# Reading a minibinder's interface with ClpS

The starting design is a 79-residue minibinder that rests its strands against helices of the ATP-dependent Clp protease adapter protein ClpS and runs its C-terminal tail along a target loop.

Target sequence: MPKTQTLEQTKLSEPKMYKVILLNDDVTTMDFVIEILMNIFHQNLEKASQTMLEIHHNGSGICGIYTQEIALSKQKKVMDAAKLANFPLQAKVEEE

Starting design: GLVSRRVPLSQLGRVKGYSEAEKRALRRASAYLSKRYPPDVEVVFLVAPLDGAKIAAVLVRGRFHIFREDRPMEWLRLR

Modelled complex:
């Protein structure tokens, strides 16, 4: 049977989504991390506490999933806040 | 999952349904916050395990605090 491509099989590309991930370290304080999660990632107390504990126990935690431009913007906000506070906290952006 | 509750600060050290370790963390929170806020201010709190102990995470007037049942609240490192 011949291959047929129709207009229905051609679709607009969907935007790629990216995780923003915080990495554990032995200098950054837990309250700073909760502040970051609440203020930059808009997590409530329950979610921010859960994410902070996941970072503590697992070495890293996902803060949210966004389009690339937004994920990079949030990564920069974390890095700038950590630098100002003199903490080594790192944020990474990874495709989902 | 973690579940938060809302109570007046005056009730934080008297909430029911918690283990003795959790109550110790909540009593530390109550003692510290009572020096800083009026007794009728609303607090949002939860309890959680941390490394074999219990903590209380407390939000009051947009300010976040962590209290551990077995030591002063200060200097809880991420790792």
């Amino acid at each position: 049977m011949p291959k047929t491509q129709t207009l229905e099989q051609t679709k607009l590309s969907e935007p790629k989504m990216y995780k923003v991930i915080l990495l554990n370290d032995d200098v950054t304080t837990m309250d700073f991390v909760i502040e970051i999660l609440m203020n930059i990632f808009h997590q409530n107390l329950e979610k921010a506490s859960q994410t902070m504990l996941e970072i503590h126990h697992n070495g890293s935690g996902i803060c949210g999933i966004y389009t690339q431009e937004i994920a990079l913007s949030k990564q920069k906000k974390v890095m700038d806040a950590a630098k100002l506070a003199n903490f080594p906290l790192q944020a990474k952006v990874e495709e989902e | 999952g973690l579940v938060s509750r809302r109570v007046p600060l005056s009730q934080l050290g008297r909430v029911k349904g918690y283990s003795e370790a959790e109550k110790r963390a909540l009593r530390r929170a109550s003692a510290y916050l009572s020096k800083r806020y009026p007794p009728d201010v609303e607090v949002v709190f939860l309890v959680a395990p941390l490394d074999g102990a219990k903590i209380a995470a407390v939000l009051v007037r947009g300010r976040f605090h962590i209290f551990r049942e077995d030591r002063p609240m200060e200097w809880l490192r991420l790792r």

Binder L76 and L78 form backbone hydrogen bonds with target M30 and T28, respectively, and the L78 side chain nestles against target V33, M52 and I55. All structures here are computed models, and all binding outcomes are predictions drawn from them, not measurements. Each candidate is compared with the working design, the best one so far.

## The tail and the neighboring strands

What happens when L59Y in strand 3 is paired with R77K in the tail?

Prediction: The pair is computed to be unfavorable. Tyrosine keeps leucine's contact with target M38, but lysine loses arginine's hydrogen bond to the target V27 backbone and only grazes that loop. Either mutation could be responsible.

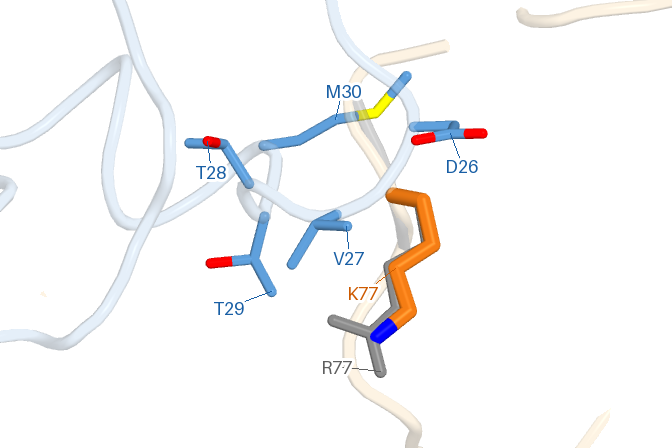
R77K beside target D26 through M30, with the old side chain gray, the new one orange and target residues blue. Here and below, any dashes link polar atoms that lie close in one sampled model; the description keeps to bonds found in a majority of the models.

Does moving a side-chain branch with L76I matter?

Prediction: The computed effect is neutral. Isoleucine preserves both the backbone hydrogen bond and the nonpolar contact with target M30. The working design keeps leucine.

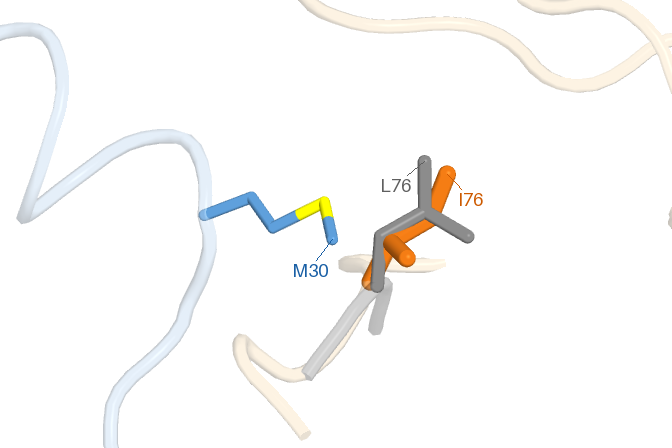
L76I beside target M30.

How does an aromatic ring fare in the tail, with L78F?

Prediction: It is expected to destabilize the complex. Phenylalanine retains leucine's contacts and adds target D25, but binder R77 no longer rests on target V27, and binder R79 loses its backbone hydrogen bond to target N24. The larger ring may fit at its neighbors' expense.

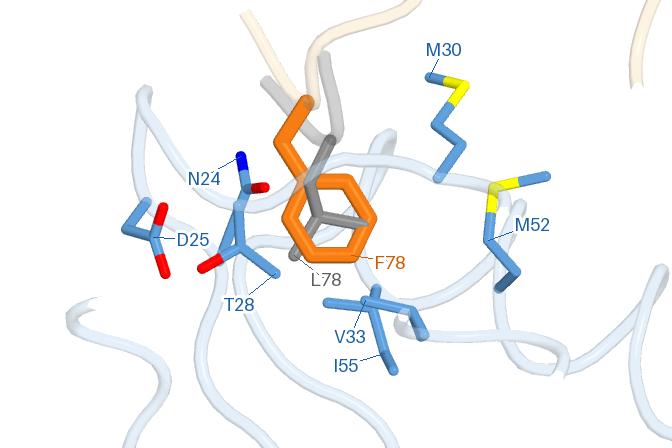
L78F among target N24, V33, M52 and I55.

What if R77A trims the arginine to a methyl group?

Prediction: This mutation is computed to be unfavorable. Alanine gives up the hydrogen bond to target V27 and the close contacts with V27 and T29, perhaps leaving too little side chain against the loop.

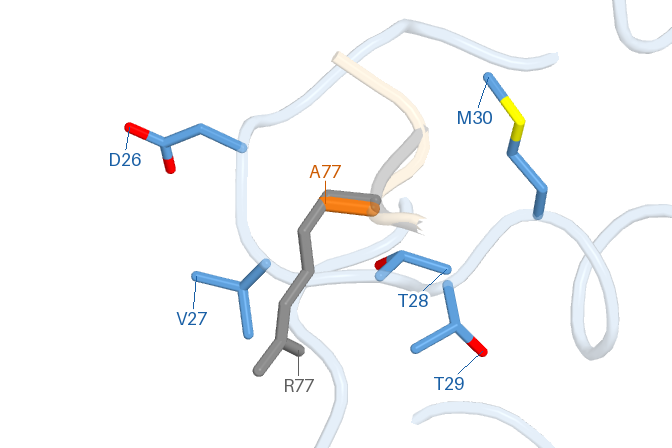
R77A beside target V27 and T29.

What does V44Q do in strand 2?

Prediction: It is expected to stabilize the complex, and it joins the working design. Valine scarcely reaches target L45, whereas glutamine lies against it. Although glutamine has a polar tip, its longer chain offers methylene groups that plausibly suit a leucine neighbor.

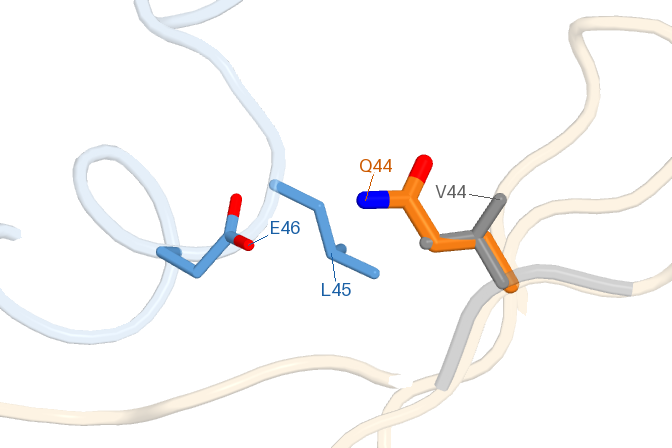
V44Q near target L45 and E46.

How does strand 3 respond to L59F?

Prediction: The computed result is unfavorable. Both side chains touch target M38, so the contacts do not explain it. Together with the earlier tyrosine candidate, it suggests that a rigid ring suits this spot less well than leucine.

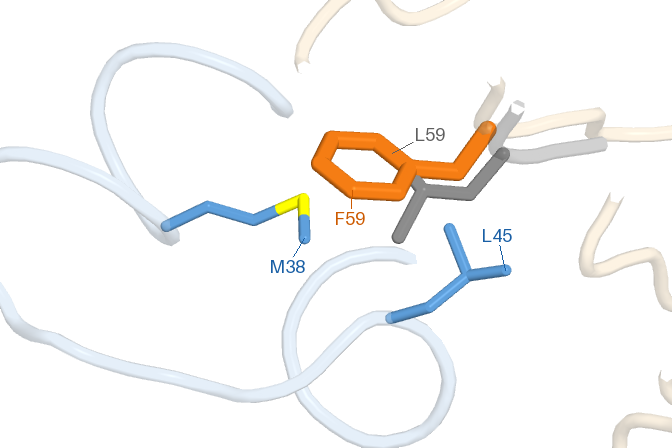
L59F near target M38 and L45.

What does R77K do alone?

Prediction: Modeled stability stays about the same. The hydrogen bond to target V27 disappears again, while binder R79 gains contact with target D25. This points toward L59Y as the earlier liability, although that candidate also lacked binder Q44.

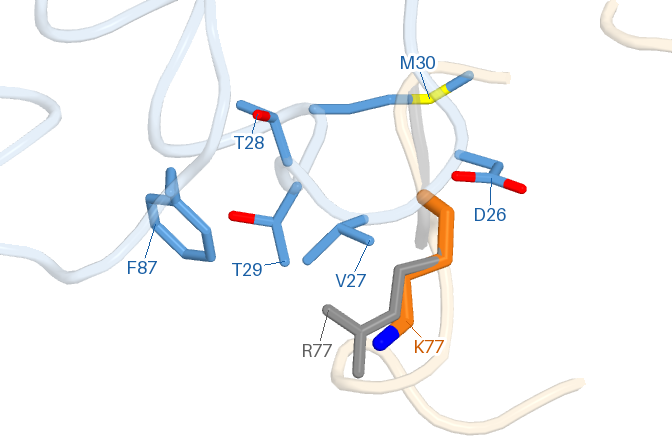
R77K near target D26 through M30 and F87.

And if R77V removes the charge?

Prediction: This too is computed to be neutral, and arginine stays. Valine only brushes the target loop, so neither the charge nor the hydrogen bond appears essential. Alanine may simply be too small, though the contacts do not clearly account for the difference.

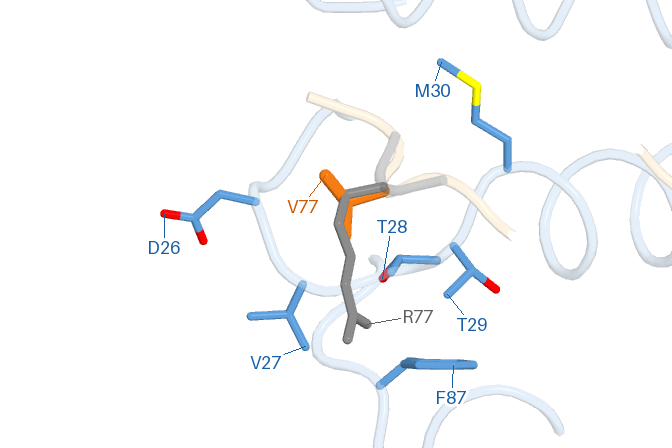
R77V near target D26 through M30 and F87.

## Along the tail and at the N-terminus

What follows from M73Y/W75R at the base of the tail?

Prediction: The pair is expected to stabilize the complex greatly, and both mutations are carried forward. Tryptophan merely rests on target T29. Arginine keeps that contact, hydrogen-bonds to T29 and forms a salt bridge with target D31. Tyrosine grazes D31, where methionine had no lasting target contact.

Meanwhile, binder R77 and L78 lose their packing against target T29 and T28, respectively. Matching a positive side chain to a hydroxyl and a carboxylate probably outweighs those losses, but neither mutation is tested alone.

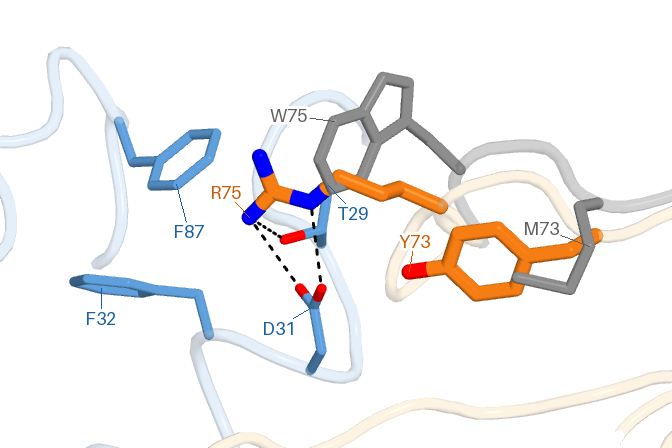
M73Y/W75R near target T29, D31, F32 and F87.

How does L78A/R79H affect the tip of the tail?

Prediction: It is computed to be strongly unfavorable. Neither new residue holds a steady contact. The nonpolar contacts with target V33, M52 and I55 vanish, along with hydrogen bonds to target N24, D25, T28 and H56. Those bonds use the binder's backbone, which suggests that side chains help hold it in position.

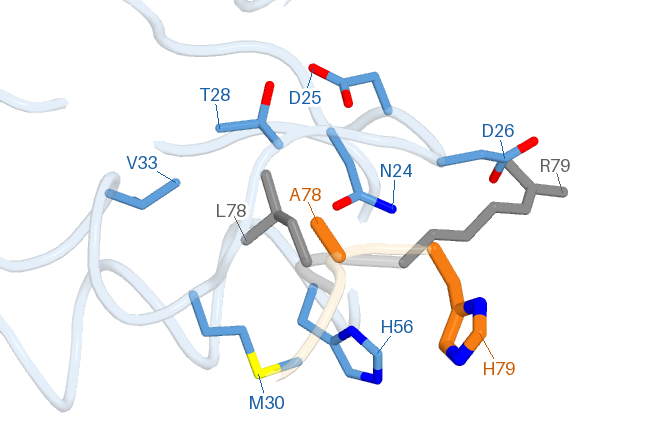
L78A/R79H near target N24, D25, T28, V33 and H56.

Does V3A, in the N-terminal loop, make a difference?

Prediction: Little change in stability is expected, and valine stays. Both residues only skim target E46, so there is probably little to lose.

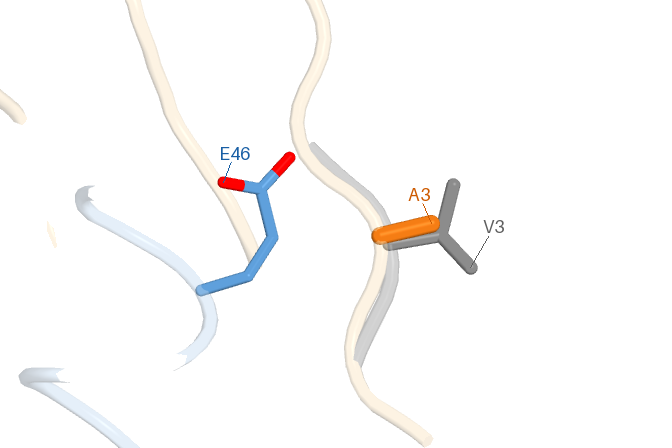
V3A beside target E46.

What happens when L76P puts a proline in the tail?

Prediction: The mutation is expected to destabilize the complex severely. Packing and the backbone hydrogen bond with target M30 persist, so the contacts offer no explanation. Proline restricts backbone angles and lacks an amide hydrogen, which may strain the tail's bound shape.

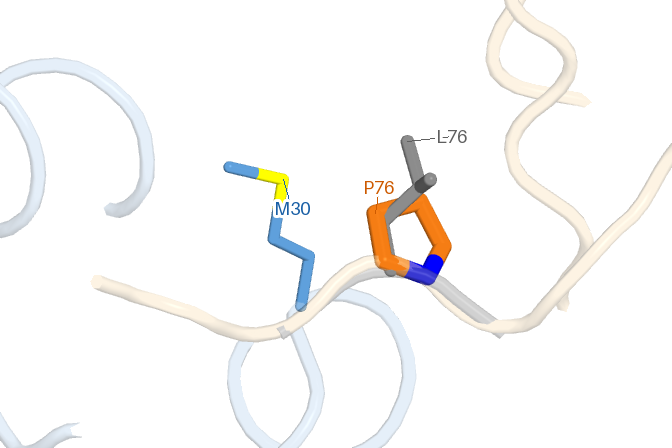
L76P beside target M30.

How does a polar tip, L78T/R79N, compare?

Prediction: It is computed to be roughly neutral and is not kept. Threonine loses target M52 and I55 but touches M30 and V33. It retains the backbone bonds to target T28 and H56 and adds hydrogen bonds to N24 and the D25 and T28 backbones. Asparagine replaces arginine's backbone bonds with side-chain bonds to target N24 and D26. New polar interactions apparently offset the lost nonpolar contact.

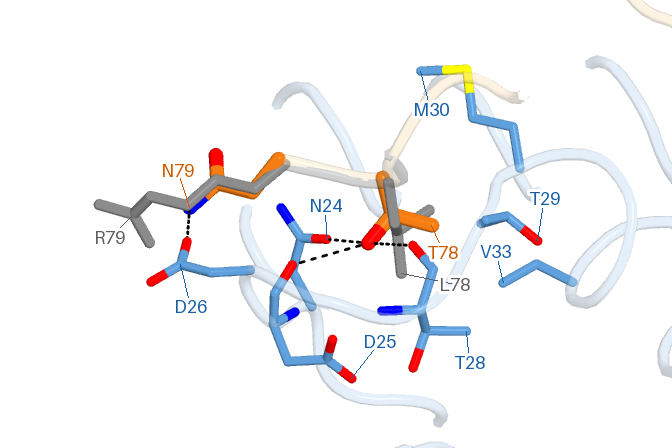
L78T/R79N among target N24, D25, D26, T28 and V33.

What does L76I do now that binder R75 is next door?

Prediction: Computed stability is again essentially unchanged. Both interactions with target M30 remain, suggesting that either branched side chain fits. Leucine is retained.

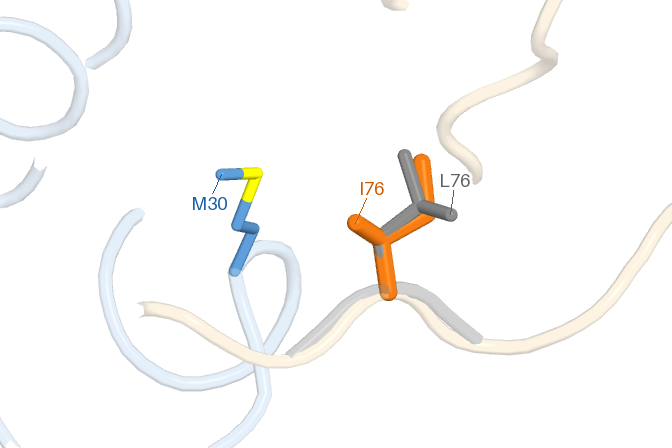
L76I next to target M30.

## Facing the target helices

What comes of shrinking a strand 4 side chain with F64V?

Prediction: The mutation is computed to be favorable and enters the working design. Valine gives up target L45, keeps D31 and I34, and gains both contact and a backbone hydrogen bond with E35. Binder R63 now forms a salt bridge with target E35, and binder I66 reaches target D31. The smaller residue may let the strand settle closer to the helix.

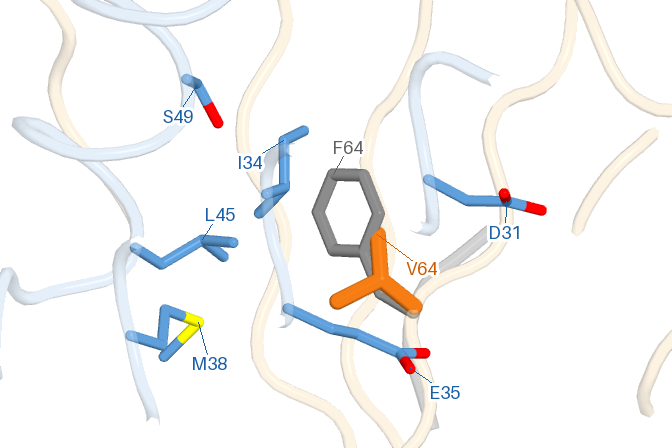
F64V near target D31, I34, E35 and L45.

What if R63A/Y73R moves an arginine from strand 4 to the tail?

Prediction: The modeled effect is neutral, and neither mutation is kept. Alanine loses the salt bridge to target E35, while arginine, like tyrosine, hardly reaches target D31. The bridge seems dispensable, unless the two mutations offset each other.

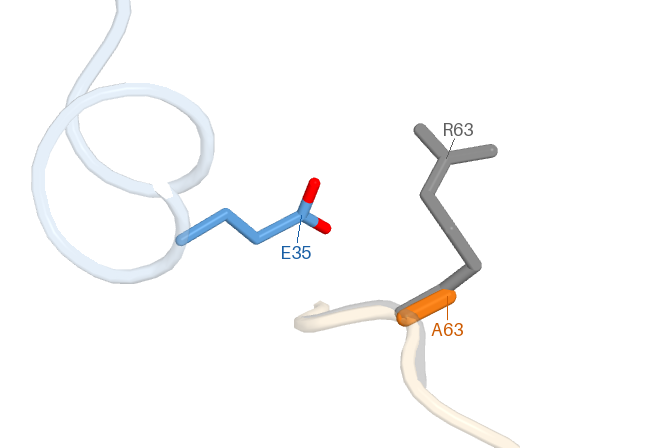
R63A beside target E35.

How does lengthening an acidic loop residue with D51E play out?

Prediction: No appreciable change is computed, and aspartate stays. Glutamate keeps the hydrogen bond to target H56 but no longer lies against it, suggesting that this packing contributes little.

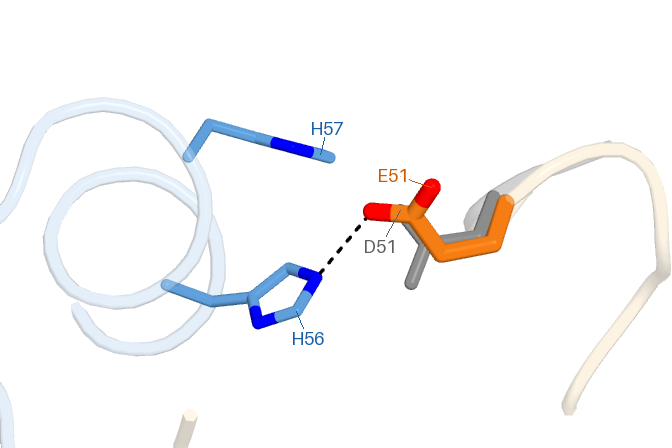
D51E near target H56 and H57.

What does V64K/L78Y do to strand 4 and the tail?

Prediction: The pair is expected to destabilize the complex substantially and is set aside. Lysine touches target I34 and M38 but loses D31 and E35. Tyrosine gains target M30 but loses I55 and the backbone bonds to T28 and H56. Binder R63 also loses its salt bridge, I66 its contact with target D31, and R75 its hydrogen bond to target T29. Extra bulk may disturb both sites, though the two effects cannot be separated.

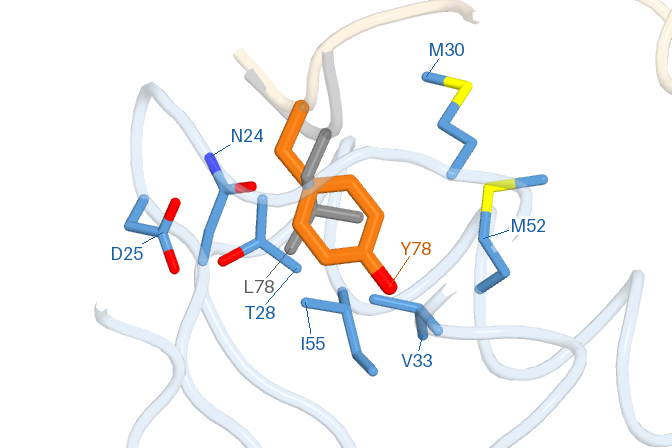
L78Y among target N24, M30, V33, M52 and I55.

## The whole interface

The best design carries V44Q/F64V/M73Y/W75R and is predicted to form a far more stable complex than the start, with a confidently modeled interface.

Final design: GLVSRRVPLSQLGRVKGYSEAEKRALRRASAYLSKRYPPDVEVQFLVAPLDGAKIAAVLVRGRVHIFREDRPYERLRLR

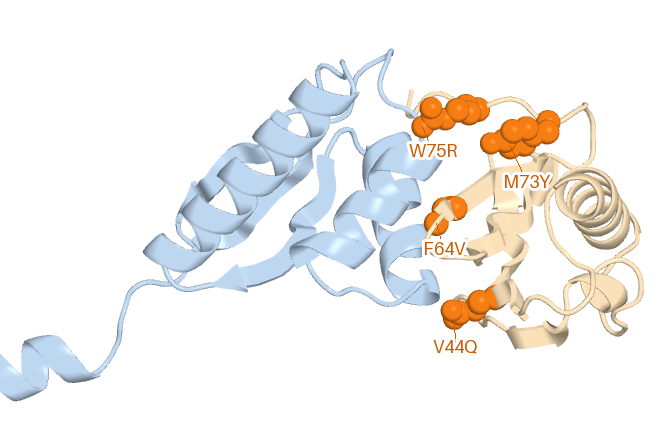
The final complex, with the target pale blue, the binder pale orange and side chains that differ from the start as orange spheres.

Against ClpS, the predictions favor a binder tail whose backbone pairs with target D25, T28 and M30. Binder position 76 takes leucine or isoleucine, and position 78 suits leucine, although threonine paired with N79 does about as well. Arginine at 75, introduced together with Y73, complements target T29 and D31. On the binder's strands, the models favor glutamine's reach at 44 and a compact valine at 64. Binder L2, S4, L46, L50 and I66 also line the interface but are never varied, while either acidic residue at 51 bonds to target H56.

The predictions argue against proline at binder position 76, alanine at 77, aromatic rings at 59 or 78, and changes that release the tip of the tail from the target.